Scientist: The target is a RidA family protein from Alphaproteobacteria, possibly a single domain of it, and the binder is a nanobody, numbered sequentially along its chain.

Target: MPDDERVKALFTEWGFSDAVVTGDTVYLSGVVAALRPGETDLKLAYTRAMDRLGIILGRAGVTWDDVVEMTTYHTDIPGQMPTFKEVKHLYVKAPFPAWTAIGITRLVPDNGITEIKLVAKLPKKKDGSGTP

Starting nanobody: QVQLVESGGGLVQAGGSLRLSCAASGYTIDGADVGWFRQAPGKEREGVAAMIERLDMTLYADSVKGRFTISRDKGKNTVYLQMDSLKPEDTATYYCAAGRHITNEKPFTHWGQGTQVTVSS

Predicted structure:
Amino acid sequence: MPDDERVKALFTEWGFSDAVVTGDTVYLSGVVAALRPGETDLKLAYTRAMDRLGIILGRAGVTWDDVVEMTTYHTDIPGQMPTFKEVKHLYVKAPFPAWTAIGITRLVPDNGITEIKLVAKLPKKKDGSGTP
Amino acid sequence: QVQLVESGGGLVQAGGSLRLSCAASGYTIDGADVGWFRQAPGKEREGVAAMIERLDMTLYADSVKGRFTISRDKGKNTVYLQMDSLKPEDTATYYCAAGRHITNEKPFTHWGQGTQVTVSS
Repeated sequence: MPDDERVKALFTEWGFSDAVVTGDTVYLSGVVAALRPGETDLKLAYTRAMDRLGIILGRAGVTWDDVVEMTTYHTDIPGQMPTFKEVKHLYVKAPFPAWTAIGITRLVPDNGITEIKLVAKLPKKKDGSGTP
Repeated sequence: QVQLVESGGGLVQAGGSLRLSCAASGYTIDGADVGWFRQAPGKEREGVAAMIERLDMTLYADSVKGRFTISRDKGKNTVYLQMDSLKPEDTATYYCAAGRHITNEKPFTHWGQGTQVTVSS
């Protein structure tokens, strides 16, 4: 797709959000880890993506500890999974979310290596308000 | 209140360079999509450059590719557009935009008031 068409698509109001909160559940859109030009260290791509997810979680009023489901889409599971697991350990702690990992042909960005999709639950407020 | 304030516009000769800045207040650009748009008199507003954070992508209009560079400084909460090899056709009002929040917000829901760039032949 030519870049002019991609830039014009930004004006067509693509129907997605970074996250949707419904009831006590937060559904995040996938975040792509991608290698930047000249970059070969997968940890850099994964760290940026996990940090970006942390920002979105925070804006929705949750943290990594509130994540209940993680789905990951990898372009090269054998080559990528060891590094992904290492970085994931820095953010995702016990009790662990349900995790599904699958291999795919490619992601929207040409240099995308993994897309990460999360579902989280809003914590109950200590004062008993219960309404987010 | 969200405010995006552009600066750095002005008059420049063809072949010259300008750097536009967009300072954000009341809105954190870290984690947001950001973009630059322009509108010349009698023309529709057009996208110039964008950074889509969720996808880690940077896009440019074909007419500016290789000449313009979008960037951001998260510490200063500021977006930049470096414009090199300027042409008279680049003359326009340039707008900074930011968007994508929780819930179904439209892309680029926050806009600056614009800064004029005039490129003389």

What is the site like?

Colleague: It spans helices, strands and loops, mixing nonpolar and charged side chains. Every structure and outcome here is computed; none comes from measurement. Each trial is compared with the reference, the best design so far.

Scientist: Should I prioritize p.Gly31Phe in CDR1?

Colleague: No, predicted binding falls. The binder's Gly31 makes a backbone hydrogen bond to target Arg52, and with phenylalanine no reliable pose emerges. The ring may be too bulky there.

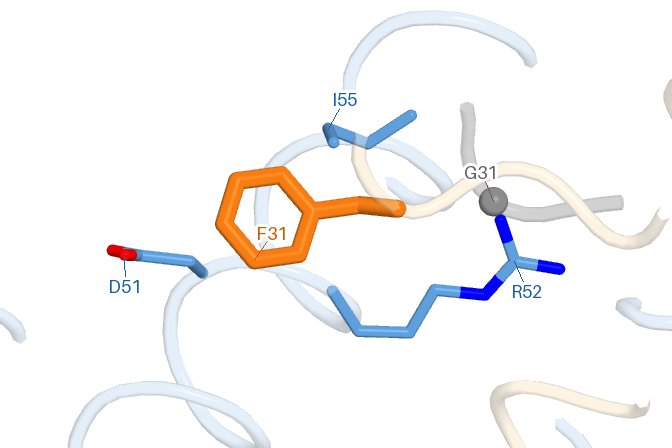
Binder p.Gly31Phe near target Asp51, Arg52 and Ile55, with the old side chain gray, the new one orange and target residues blue. Throughout, dashed lines are the polar contacts of just the one model drawn; some don't hold up in repeat predictions, and the text doesn't count them.

Scientist: Would p.Ala32Val in CDR1 with p.Arg100Leu in CDR3 make binding worse or better?

Colleague: Neither, by prediction, so the reference stays. Position 32 still only grazes the target, while Leu100 trades target Phe16 for Asp18 and Arg59. The pose shifts, and binder His101 gains a backbone hydrogen bond to Asp18. Gains and losses may cancel.

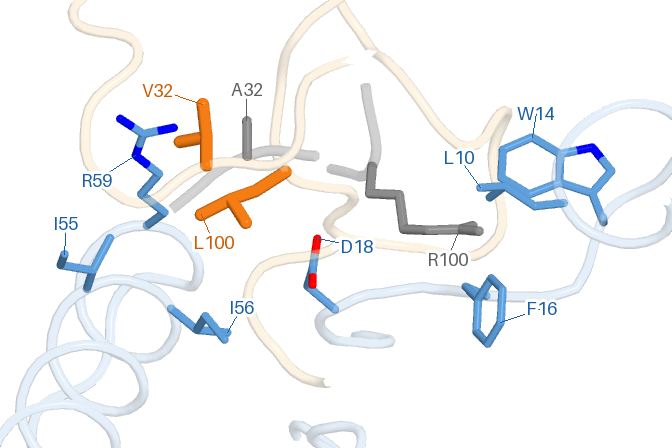
Binder p.Arg100Leu and p.Ala32Val with target Phe16, Asp18 and Arg59.

Scientist: Is the variant with p.Gly31Ala and, in CDR2, p.Ile52Val a weaker or stronger partner?

Colleague: Apparently neither, as modelled, and it is not kept. Ala31 rests against target Arg52 and Ile55 in place of the hydrogen bond. The shorter Val52 leaves target Leu10 and just brushes Phe16, and binder Thr103 loses its backbone bond to target Ala19. Small side chains seem tolerable at both substituted positions.

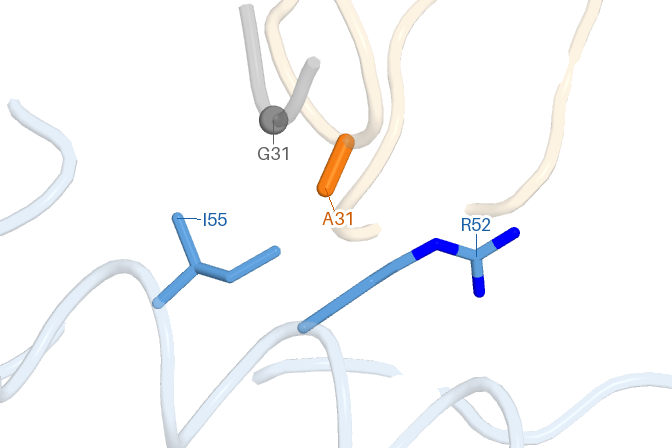
Binder p.Gly31Ala with target Arg52 and Ile55.

Scientist: Would p.Leu59Gln in CDR2 with p.His101Ser in CDR3 strengthen the grip?

Colleague: Yes, predicted binding strengthens, making this the reference. The pose shifts, and position 59 moves from target Val7 to Phe11, whose ring can accommodate glutamine's flat amide. Ser101, like the histidine, makes only glancing contact around target Ser17 and Asp18. Neither substitution can be credited alone.

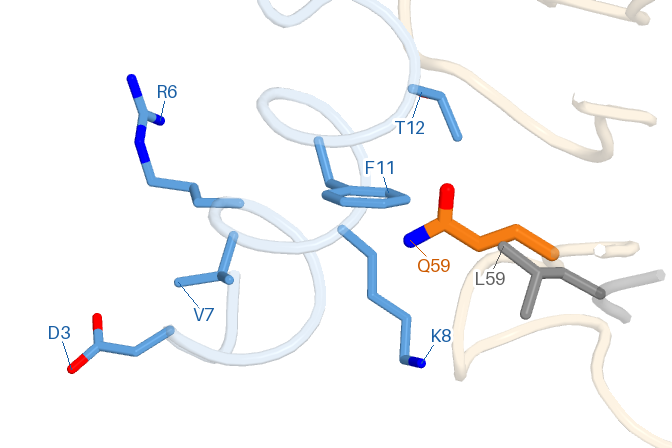
Binder p.Leu59Gln with target Val7, Phe11 and Thr12.

Scientist: Should I prioritize p.Arg54Leu in CDR2 with p.Glu105Thr in CDR3?

Colleague: No, predicted binding falls sharply, with no dependable pose. Binder Arg54 lies against target Phe16, Ser29 and Val31, hydrogen-bonds to the backbones of Gly30 and Val32, and forms a salt bridge with Glu115. Leucine lacks that reach and charge. Binder Glu105 has no stable contact, so I suspect the arginine's loss, though the pair leaves that unproven.

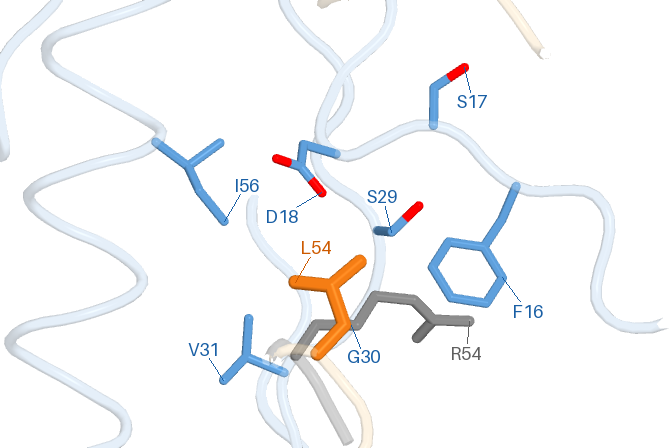
Binder p.Arg54Leu with target Phe16, Ser29, Gly30 and Val31.

Scientist: Would p.Arg100Gln alone make binding worse or better?

Colleague: Worse, the prediction says. Arg100 lies against target Phe16 and Asp18, whereas Gln100 meets Arg59 in a shifted pose. Binder Asp30 gains contact with target Ile55, and binder Ser101 with Ser17 and Asp18, so the contacts don't readily explain the decline.

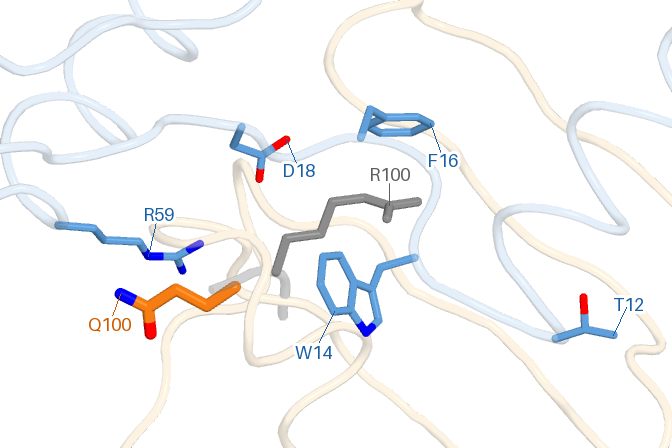
Binder p.Arg100Gln with target Phe16, Asp18 and Arg59.

Scientist: Is the p.Asp33Val variant, in CDR1, a weaker or stronger partner?

Colleague: Much weaker, it appears from the prediction, which finds no trustworthy pose. Binder Asp33 sits near target Asp18, so removing a like charge might have helped. The contacts leave this unexplained; perhaps aspartate supports the loop's shape.

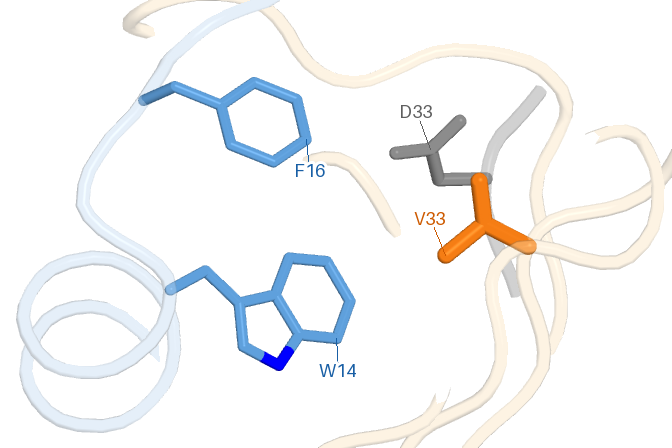
Binder p.Asp33Val with target Trp14 and Phe16.

Scientist: Would p.Asn104Trp in CDR3 strengthen the grip?

Colleague: No, the modelled grip weakens and the pose becomes uncertain. Binder Asn104 makes a backbone hydrogen bond to target Ser17, and a large indole may obstruct that close approach.

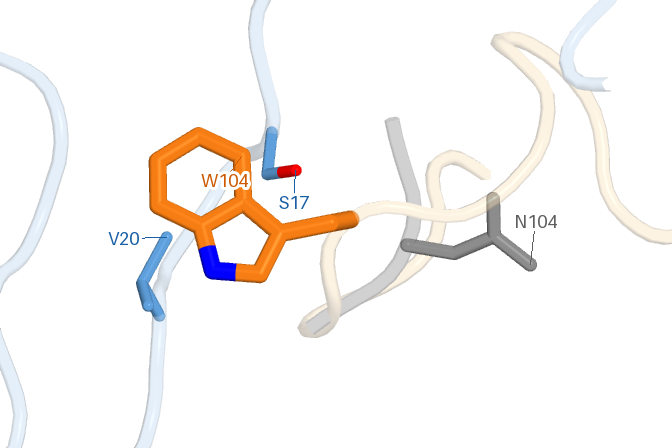
Binder p.Asn104Trp with target Ser17 and Val20.

Scientist: Should I prioritize p.Leu55Ile in CDR2?

Colleague: No, predicted binding drops steeply, leaving no credible pose. Binder Leu55 only skims target Val32 and Pro109, which hardly explains it. Isoleucine branches closer to the backbone and might distort the loop beside binder Arg54.

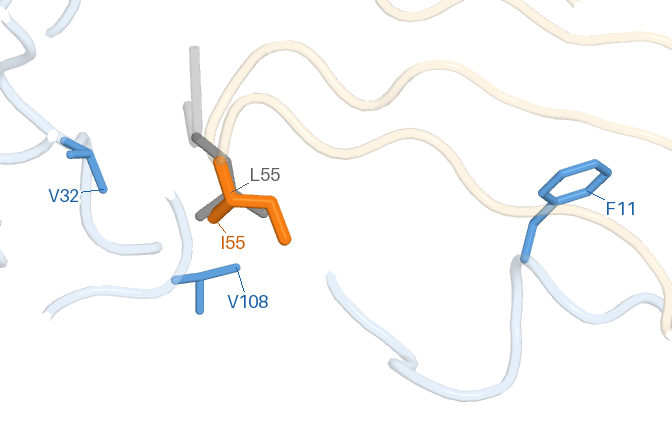
Binder p.Leu55Ile with target Phe11, Val32 and Val108.

Scientist: Would p.Thr103Asn in CDR3 make binding worse or better?

Colleague: Better, as computed, and it becomes the reference. Thr103 has only light contacts, but Asn103 pairs backbone to backbone with target Ala19, lies along Val20 and Val21, and hydrogen-bonds to the Val21 backbone. An amide plausibly suits this strand's available backbone groups. The pose also shifts: target Arg52 swaps salt bridges with binder Glu53 and Asp56 for one with Asp33, and bonds to the Gly31 backbone.

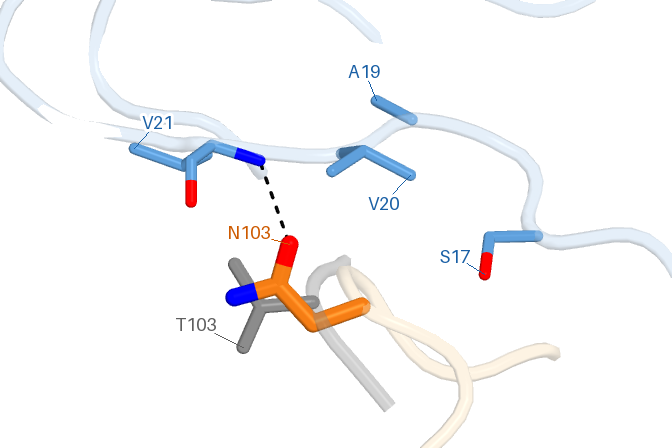
Binder p.Thr103Asn with target Ser17, Ala19, Val20 and Val21.

Scientist: Is the variant with p.Arg100Phe and p.Asn103Tyr a weaker or stronger partner?

Colleague: Far weaker, by prediction, and it cannot be placed reliably. Rings replace both the arginine against target Phe16 and Asp18 and the asparagine bonded to the target strand. Either could crowd the interface.

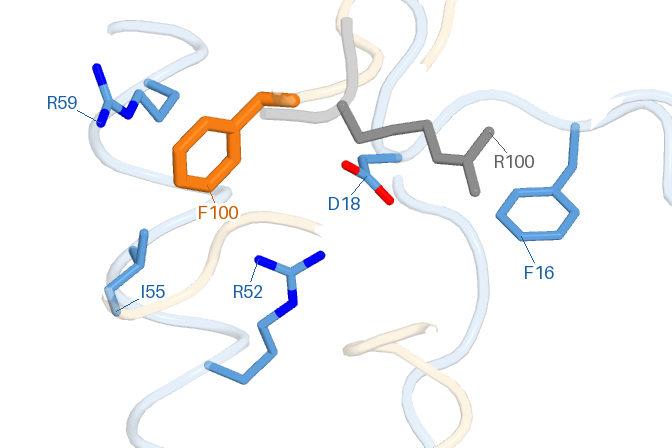
Binder p.Arg100Phe with target Phe16, Asp18 and Arg59.

Scientist: Would p.Pro107Arg in CDR3 strengthen the grip?

Colleague: Yes, the expected grip is stronger, and this becomes the reference. Pro107 has no lasting contact, and Arg107 merely grazes target Phe11 and Thr12. Elsewhere, binder Ile52 gains target Trp14, and binder Ser101 pairs with the Asp18 backbone. Binder Asp33 loses both its repulsion from Asp18 and its bridge to target Arg52. The benefit may be indirect, with proline's removal letting the loop resettle.

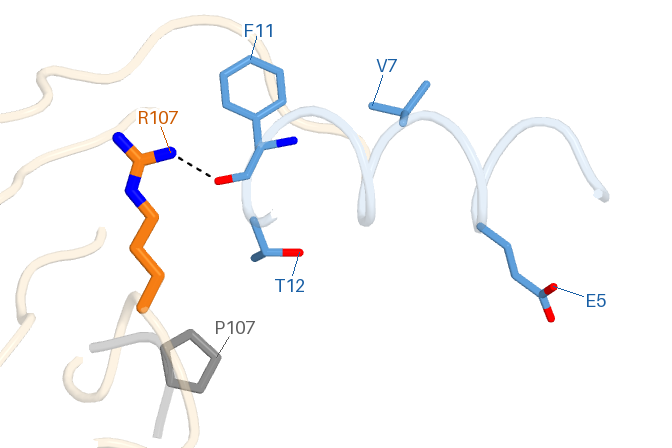
Binder p.Pro107Arg with target Phe11 and Thr12.

Scientist: Should I prioritize p.Leu55Pro with p.Asp56Asn in CDR2?

Colleague: No, predicted binding falls a long way, with no convincing pose. In this reference, binder Leu55 contacts target Trp14, while binder Asp56 sits against Ala34 and forms a salt bridge with Arg36. Proline constrains the backbone and asparagine removes the charge; either could be responsible.

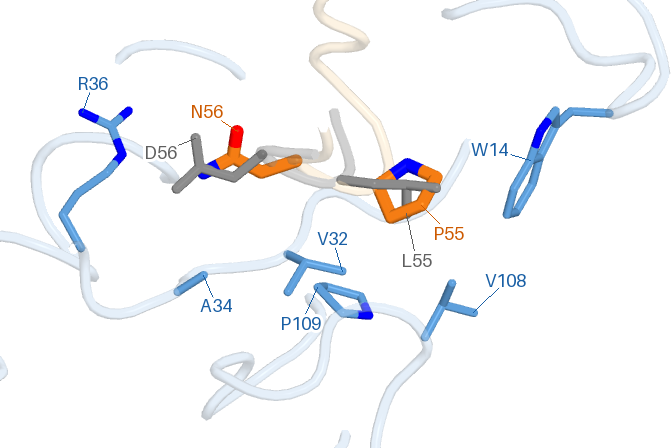
Binder p.Leu55Pro and p.Asp56Asn laid onto the reference pose, with target Trp14, Ala34 and Arg36.

Scientist: Would p.Ile52Phe make binding worse or better?

Colleague: Much worse, as modelled, and no pose is secure. Binder Ile52 nestles against target Trp14 and Phe16. Since valine was tolerated in an earlier pair, the ring probably exceeds the available room.

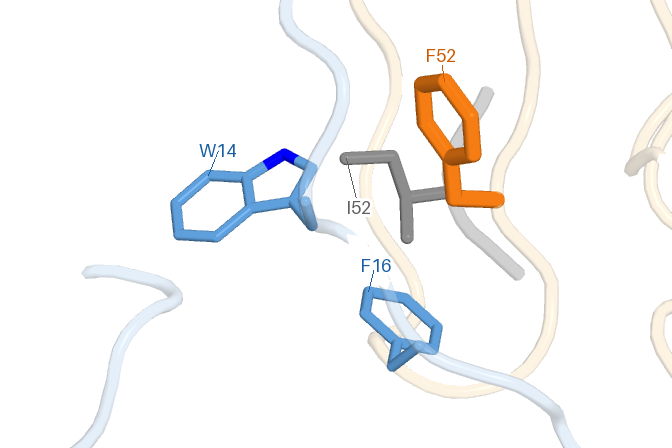
Binder p.Ile52Phe with target Trp14 and Phe16.

Scientist: Is the variant with p.Arg100His and p.Asn104Gly a weaker or stronger partner?

Colleague: Stronger, the prediction suggests, so it is carried forward. His100 leaves target Phe16 for Arg59. Gly104 keeps the backbone bond to target Ser17 but gives up asparagine's other contacts there. The backbones of binder Gly31 and Ser101 gain bonds to target Arg59 and Asp18, respectively, while binder Ile102 loses some packing and binder Asp33 nears Asp18 again. Glycine may ease the loop's fit, but neither substitution is isolated.

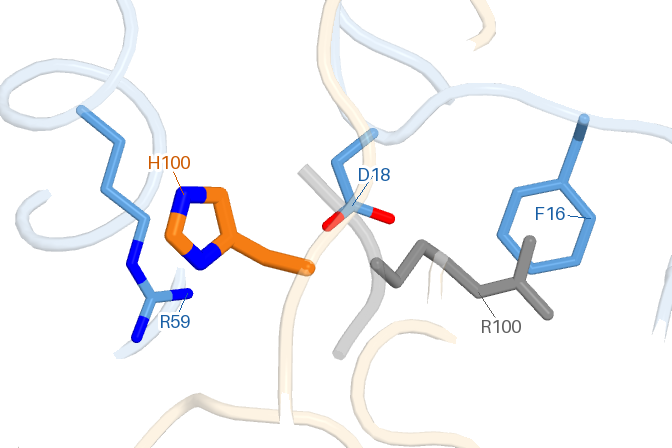
Binder p.Arg100His with target Phe16, Asp18 and Arg59.

Scientist: Which design is best overall?

Colleague: That one, predicted to bind far better than the start, with a confidently modelled interface. It carries p.Leu59Gln, p.Arg100His, p.His101Ser, p.Thr103Asn, p.Asn104Gly and p.Pro107Arg.

Final nanobody: QVQLVESGGGLVQAGGSLRLSCAASGYTIDGADVGWFRQAPGKEREGVAAMIERLDMTQYADSVKGRFTISRDKGKNTVYLQMDSLKPEDTATYYCAAGHSINGEKRFTHWGQGTQVTVSS

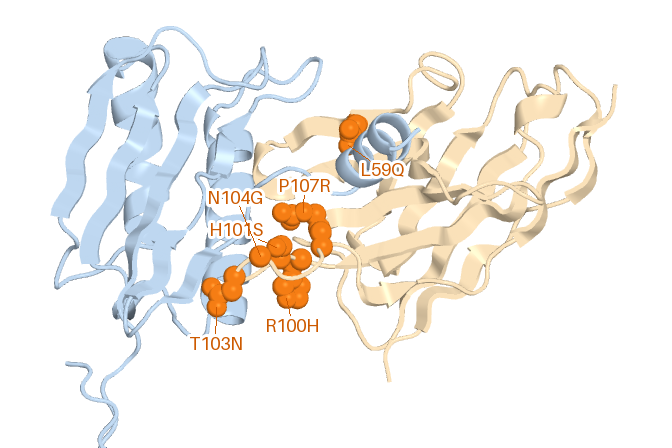
The whole final complex, with the target pale blue, the binder pale orange and side chains differing from the start as orange spheres.

Scientist: So what does this target want from a binder?

Colleague: The predictions favor a CDR2 with Arg54 reaching target Glu115, Asp56 pairing with target Arg36, and nonpolar Met57 against target Val108 and Pro109. The target's aromatic patch of Phe11, Trp14 and Phe16 takes a modest aliphatic side chain at binder position 52, along with Gln59 and Arg107, which in the final design also bridges to target Asp18.

In CDR3, they favor Ser101, Asn103 and Gly104 hydrogen-bonding along the target from Ser17 to Val21, with His100 beside target Arg59. They argue for keeping binder Asp33 and Leu55, and against large rings at binder positions 31, 52 and 104, or at 100 and 103 together.